How does a small protein grip a surface that is greasy in one place and polar just next door? Our target, a bacterial DUF6883 domain-containing protein, offers a helix with charged and hydrophobic side chains close together, and beside it a strand with backbone groups available for hydrogen bonding.

The target sequence: MYQNWNPSDPLPNAKEAEIDPRKFEEYSMKPDHPSNQGKWRGFVLLGYNVENPQSRKVAAEDVINQLRIGLESAPATQTRMSPHGIRFEVRVRIQGPNKVEGNLFTSWQIDRGRDIPKLITNWVEVYI

Our starting point, an 85-residue minibinder: DDFEEFLRAFLKLDKSFIDLFLKVVAEVDDPEVAEIFEQYRRGELTPEEVMRELKEKGYLKAERDDGRRSVVFRSGGDGLRFVLR

Predicted structure:
Amino acid sequence: MYQNWNPSDPLPNAKEAEIDPRKFEEYSMKPDHPSNQGKWRGFVLLGYNVENPQSRKVAAEDVINQLRIGLESAPATQTRMSPHGIRFEVRVRIQGPNKVEGNLFTSWQIDRGRDIPKLITNWVEVYI
Amino acid sequence: DDFEEFLRAFLKLDKSFIDLFLKVVAEVDDPEVAEIFEQYRRGELTPEEVMRELKEKGYLKAERDDGRRSVVFRSGGDGLRFVLR
């Protein structure tokens, strides 16, 4: 149980959350990353270009800006404890360049002994 | 049922989005899926027939999670999720 957090509250310390842009640019938005598992497809369906490093940088900046805003109010779900800390999941509504919307699914960890969440993984769930 | 509702909504989308969806899904390493999309490219299947074939063969499934209705494309360890509004 995380101190002073209730189910469906926003991510603890959301304003200070650590977001490494490489989690988008070099992983979820990169089609040929060995562990991508199709995560790139949702971004393309929202109209993002993921073909090269510069386009992924631009796409990531836009998505991260929307994530930062949405994290402050979107409800979080605490998942199982890990050996390294407490994990949360958050879905933030985003809209792509082609006006298609979706949920940006994000997974977070607060390391043992820390109080700042860091982004673990992400992908898009496309609205129809 | 949820798949039929998804399919009706999908077929009402702009042609450009349908084409983008099919292009994106064709980028899987699965010969059976590749053949379905080749039939589409050759004009042998309509978008509706593609989606129904994918469902029949187990690549598309309607799911519910915490009250959210979704349709999920899966091929091996690869996938894509759609949420019904």
């Amino acid at each position: 149980m995380y101190q002073n957090w209730n189910p469906s509250d926003p991510l603890p310390n959301a304003k200070e959350a650590e977001i490494d842009p490489r989690k988008f640019e070099e992983y979820s938005m990169k089609p040929d990353h060995p562990s991508n598992q199709g995560k790139w497809r949702g971004f393309v369906l929202l109209g993002y270009n993921v073909e090269n490093p510069q386009s992924r940088k631009v796409a990531a900046e836009d998505v991260i800006n929307q994530l930062r805003i949405g994290l402050e109010s979107a409800p979080a779900t605490q998942t199982r404890m890990s050996p390294h800390g407490i994990r949360f999941e958050v879905r933030v509504r985003i809209q792509g360049p082609n006006k298609v919307e979706g949920n940006l699914f994000t997974s977070w960890q607060i390391d043992r002994g820390r109080d700042i969440p860091k982004l673990i993984t992400n992908w898009v769930e496309v609205y129809i | 049922d949820d798949f039929e509702e998804f399919l009706r909504a999908f077929l009402k989308l702009d042609k450009s989005f349908i084409d983008l969806f099919l292009k994106v899904v064709a980028e899987v390493d699965d010969p059976e899926v590749a053949e379905i999309f080749e039939q589409y490219r050759r004009g042998e299947l309509t978008p509706e027939e593609v989606m129904r074939e994918l469902k029949e063969k187990g690549y598309l499934k309607a799911e519910r999670d915490d009250g959210r209705r979704s349709v999920v494309f899966r091929s091996g360890g690869d996938g894509l999720r759609f949420v019904l509004r």

The binder lays its second helix against the target's helix and pairs its third strand with the target's last. Every structure and outcome here comes from computational prediction, and none from measurement.

## Trial 1: F82Y

Versus the starting design, F82Y is predicted to bind far worse. In the binder's third strand, either ring rests on the target's L45, V126 and I128. The partners are the same, so I suspect the cost lies in bringing a hydroxyl into a hydrophobic patch. We keep F82.

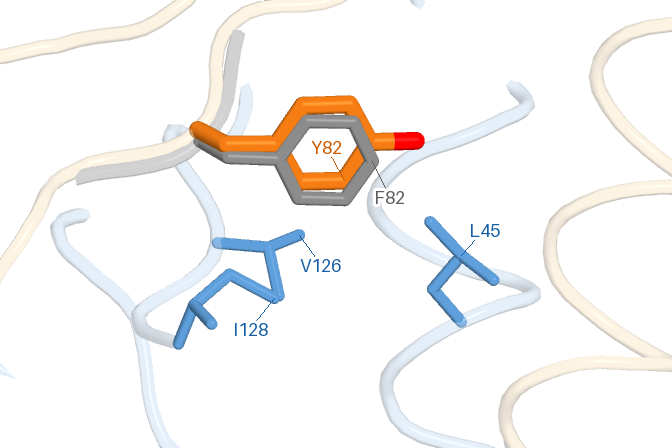
F82Y beside target L45, V126 and I128, with the old side chain gray, the new one orange and target residues blue, as in all close-ups. Dashes in these pictures mark polar contacts in a single prediction; the description keeps to bonds found in a majority of the models.

## Trial 2: E27M

Next is E27M, whose predicted binding is on par with the start. Both loop residues lean on the target's W40 and make a backbone hydrogen bond to its R41. Neither contact needs a charge, which may explain the indifference. E27 stays.

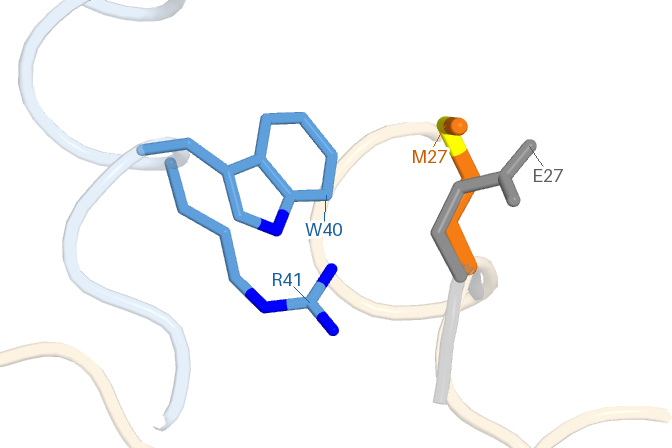
E27M with target W40 and R41.

## Trial 3: F6R+V83I

The modeled complex suggests that F6R+V83I greatly loosens binding. F6, in the binder's first helix, sits against the target's I128, while arginine finds no steady partner. I83 preserves valine's strand pairing and its contact with the target's Y127. The lost aromatic contact is a plausible cause, but we cannot separate the two substitutions.

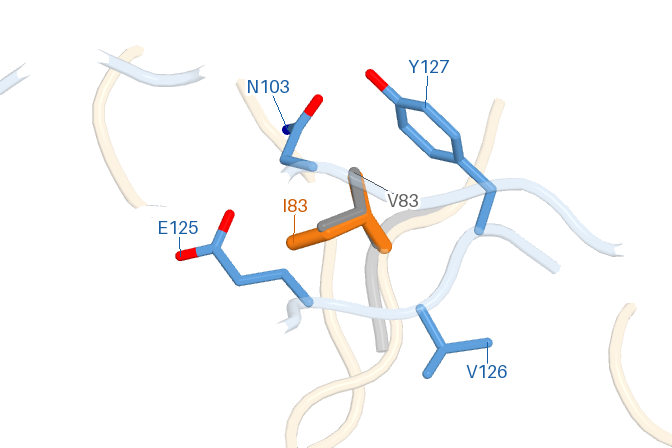
V83I with target N103, E125, V126 and Y127.

## Trial 4: R68Q+R85N

Put simply, R68Q+R85N is expected to make the binder stick less tightly. Glutamine in the second strand removes a like-charge encounter with the target's R91, but also the packing against it. At the binder's tail, asparagine gives up a salt bridge to the target's E101 and only grazes its Y127. Either loss could matter, and both arginines stay.

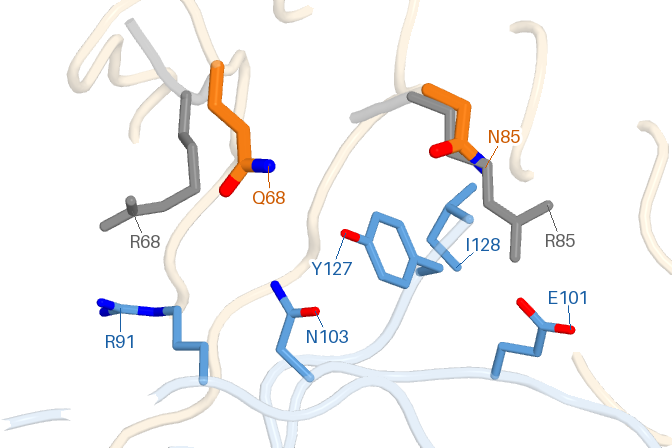
R68Q+R85N with target R91, E101, N103, Y127 and I128.

## Trial 5: L20I

L20I weakens predicted affinity. From the binder's second helix, leucine reaches the target's V44 and L45, whereas isoleucine reaches only L45. The two are equally large and similarly greasy, so shape probably matters, and branching near the backbone also suits a helix less well.

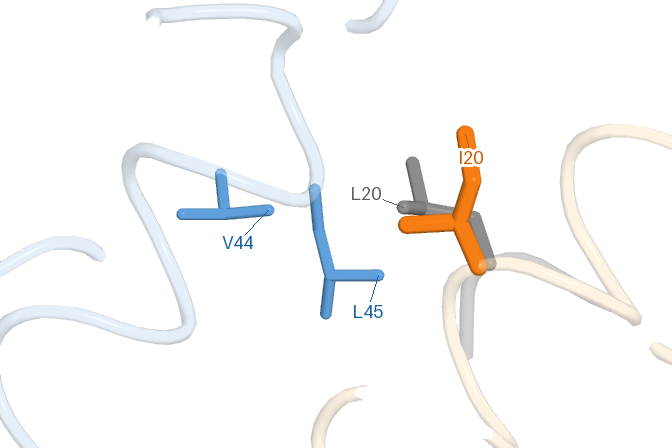
L20I with target V44 and L45.

## Trial 6: F6T+F10Y

Versus the start, still our best design so far, F6T+F10Y is predicted to bind far worse. In the first helix, F6 ordinarily presses on the target's I128 and F10 brushes it. The variant cannot be placed with confidence, so we have no new contacts to read. Added polarity may disturb that contact or the binder's own fold.

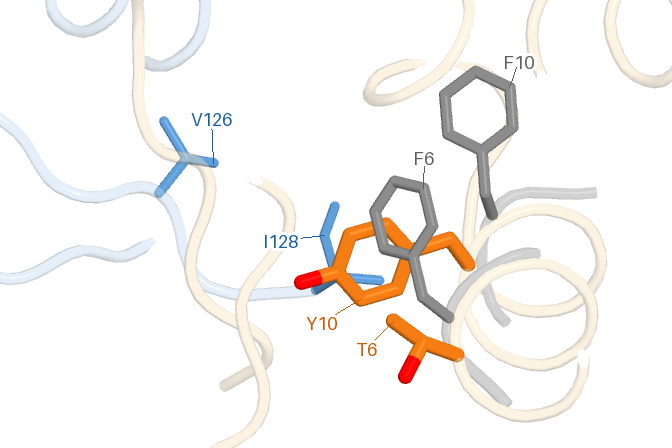
F6T+F10Y laid onto the earlier design's pose, with target V126 and I128.

## Trial 7: D78E+L84Q

Now consider D78E+L84Q, whose computed binding is weaker. Glutamate in the third strand keeps the salt bridge to the target's R41 and lies against Q37 and G38, but loses aspartate's hydrogen bond to the G38 backbone. Binder position 84 hardly meets the target either way. Aspartate's shorter reach may fit better, though L84Q could contribute.

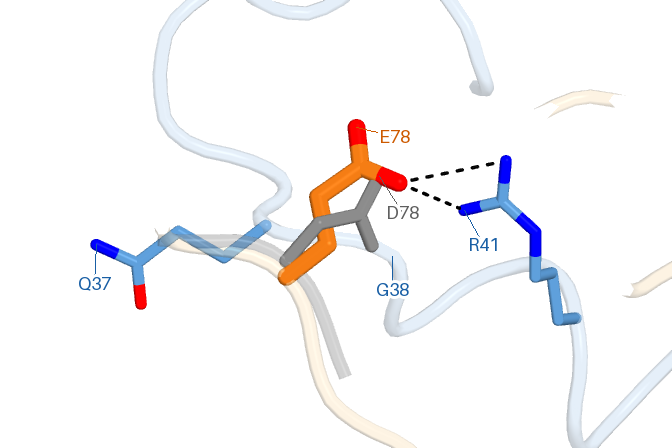
D78E with target Q37, G38 and R41.

## Trial 8: L80Q

The model suggests that L80Q tightens binding. Leucine, in the third strand, lies against the target's R41 and L45. Glutamine keeps the R41 contact and hydrogen bonds to the target backbone at G42 and V124. Its amide apparently satisfies polar groups that leucine could only cover, linking the target's helix and strand. Elsewhere, binder D65 gains a salt bridge to target R91. This becomes the best design so far.

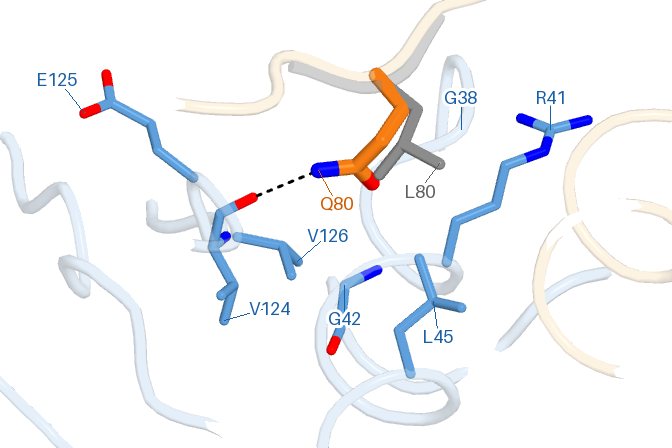
L80Q with target G38, R41, G42, L45, V124, E125 and V126.

## Trial 9: F6L+L20D

Put simply, F6L+L20D is predicted to stick far less tightly than our L80Q design. L6 still meets the target's I128, but D20 almost abandons the target's L45, which leucine covered. A short, charged side chain is a poor match for that hydrocarbon surface, although shrinking F6 may cost something too.

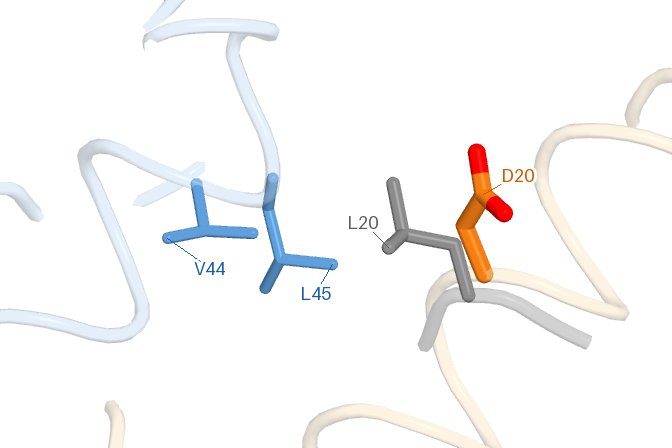
L20D with target V44 and L45.

## Trial 10: F17T

F17T sharply lowers predicted affinity. The ring extends from the second helix onto the target's L45 and V100, while threonine merely skims N98 and V100. The backbone bond from binder G79 to target Q37 also disappears. This single substitution suggests that the site needs hydrophobic bulk here.

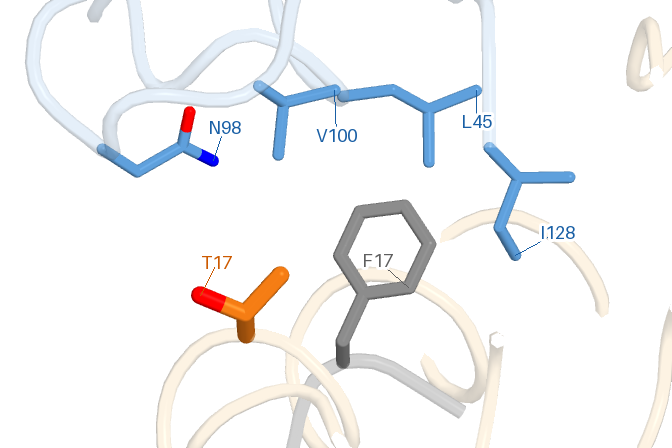
F17T with target L45, N98, V100 and I128.

## Trial 11: Q80V

Versus the best design so far, Q80V is predicted to bind worse. Valine still contacts the target's R41, but its side chain cannot hydrogen bond to G42 or V124. Both leucine and valine now trail glutamine, which supports the idea that the amide is what helps.

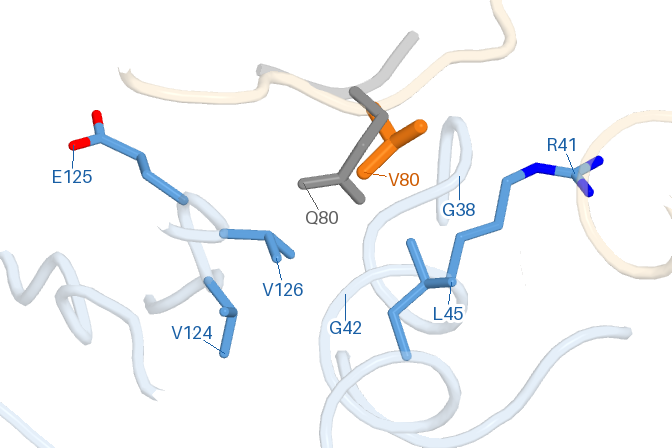
Q80V with target G38, R41, G42, L45, V124, E125 and V126.

## Trial 12: F82L+V83I

We turn to F82L+V83I, whose modeled binding is much weaker. Leucine retains the target's V126 and I128 but falls short of L45. I83 maintains the strand pairing and adds contact with the target's E125. I suspect the missing ring, but V83I is never tested alone, so we cannot clear it.

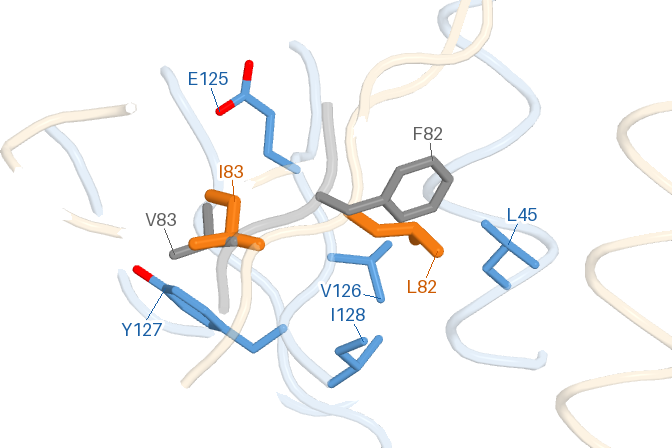
F82L+V83I with target L45, E125, V126, Y127 and I128.

## Trial 13: F21Y+Q80E

The prediction is that F21Y+Q80E loosens binding greatly. Beforehand, F21 in the second helix lightly touches the target's L45 and I128, and Q80 makes its backbone bonds. Afterward, no reliable pose emerges. A carboxylate cannot donate hydrogen bonds as an amide does, and tyrosine adds polarity near a greasy patch, so either could be responsible.

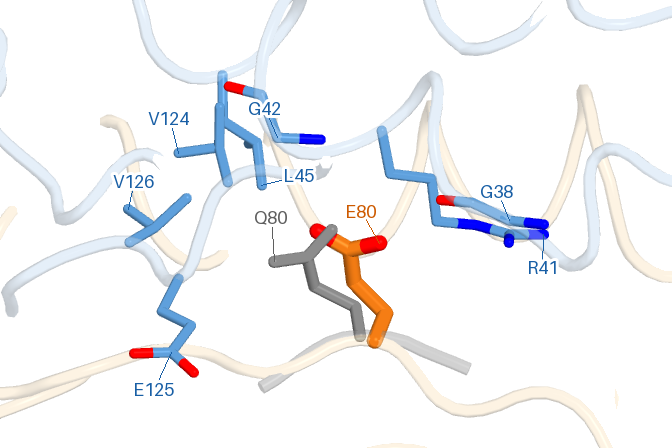
Q80E laid onto the earlier design's pose, with target G38, R41, G42, L45, V124, E125 and V126.

## Trial 14: V25A

Put simply, V25A is expected to weaken the grip. This second-helix valine only brushes the target's R41, and alanine has no consistent contact. That small difference explains little. Binder G79 also loses its bond to target Q37, so valine may help by supporting the surrounding structure.

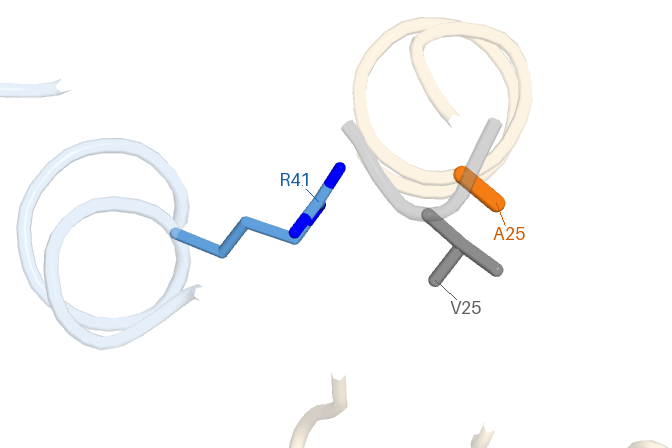
V25A with target R41.

## Trial 15: D78Y

D78Y reduces computed affinity. Tyrosine lies against the target's G38 and R41, but forfeits both the hydrogen bond and the salt bridge. The binder's contacts with target W40 and Q37 go as well. As with glutamate, a larger side chain seems unable to reproduce aspartate's polar fit.

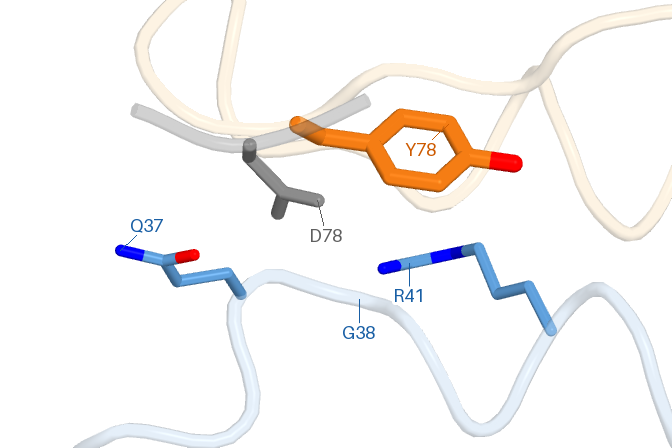
D78Y with target Q37, G38 and R41.

## Trial 16: V28T+G79S

Versus the best design so far, V28T+G79S is predicted to bind better. Threonine in the loop grazes the target's R41 just as valine did, and serine keeps glycine's backbone bond to the target's Q37. Neighboring binder D78 now nestles against target G38 and R41. Serine might steady the strand, but the contacts do not tell us which substitution helps. We carry both forward.

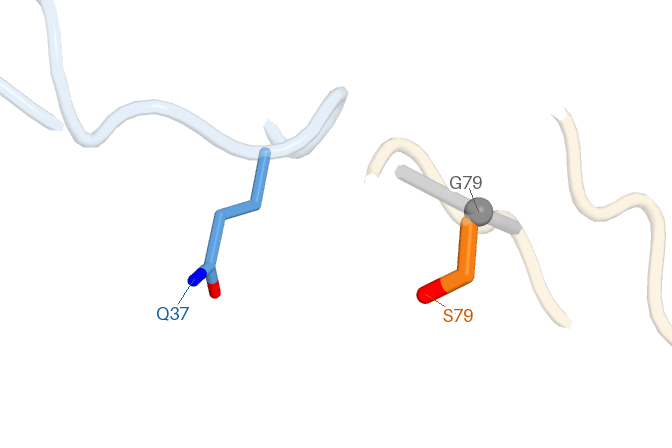
G79S with target Q37.

## Trial 17: F6I+L20Y

Here we assess F6I+L20Y, and its predicted binding is weaker than that of the best design so far. Y20 keeps the target's L45 and adds both packing and a backbone hydrogen bond at V44. Meanwhile, I6 nearly loses the target's I128. That loss may outweigh the new contacts, or tyrosine may itself fit poorly.

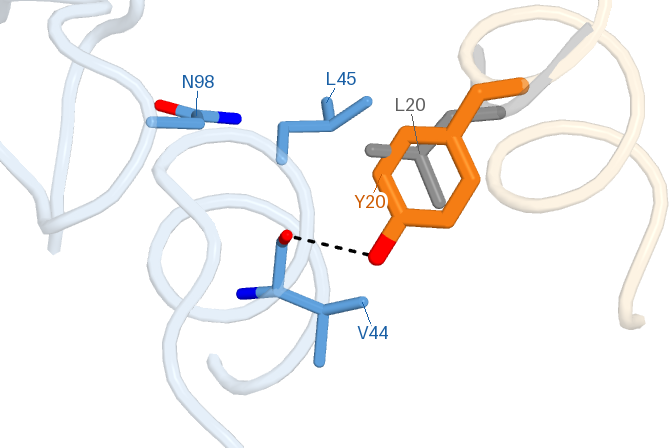
L20Y with target V44, L45 and N98.

## What this target wants

The overall best design carries V28T+G79S+L80Q. It is predicted to bind far better than the start, with a confidently modeled interface.

Its sequence: DDFEEFLRAFLKLDKSFIDLFLKVVAETDDPEVAEIFEQYRRGELTPEEVMRELKEKGYLKAERDDGRRSVVFRSGGDSQRFVLR

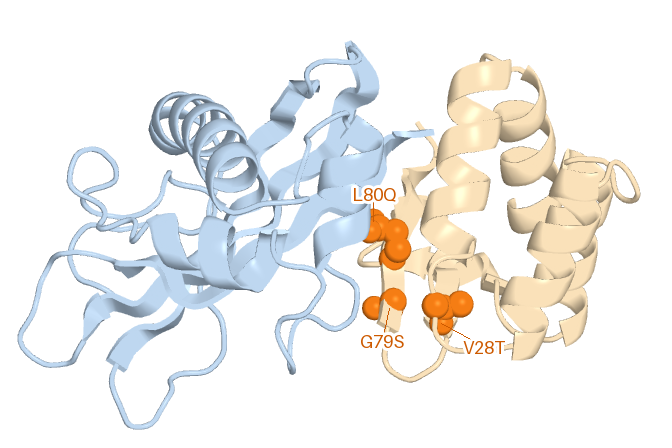
The final complex, with the target pale blue, the binder pale orange and side chains that differ from the start as orange spheres.

The predictions favor hydrophobic cover for the target's L45, V100, V126 and I128, supplied by binder F17, F82 and L20, with V24 alongside. F6 also looks worth keeping, although it was only ever changed in combination.

Along the third strand, they favor precise polar contacts: aspartate at binder position 78 for the target's G38 and R41, and glutamine at 80 for the backbone of G42 and V124. Binder S79, R81 and V83 pair backbone to backbone with the target, and R85 reaches its E101. T28 and S79 are favored as a pair, while position 27 tolerates methionine.

The models argue against shrinking the hydrophobic residues, including V25, adding a hydroxyl at 82, enlarging D78 or giving up the amide at 80. They favor a binder that meets hydrocarbon with well-fitting hydrocarbon and offers hydrogen bonds where the target presents its backbone.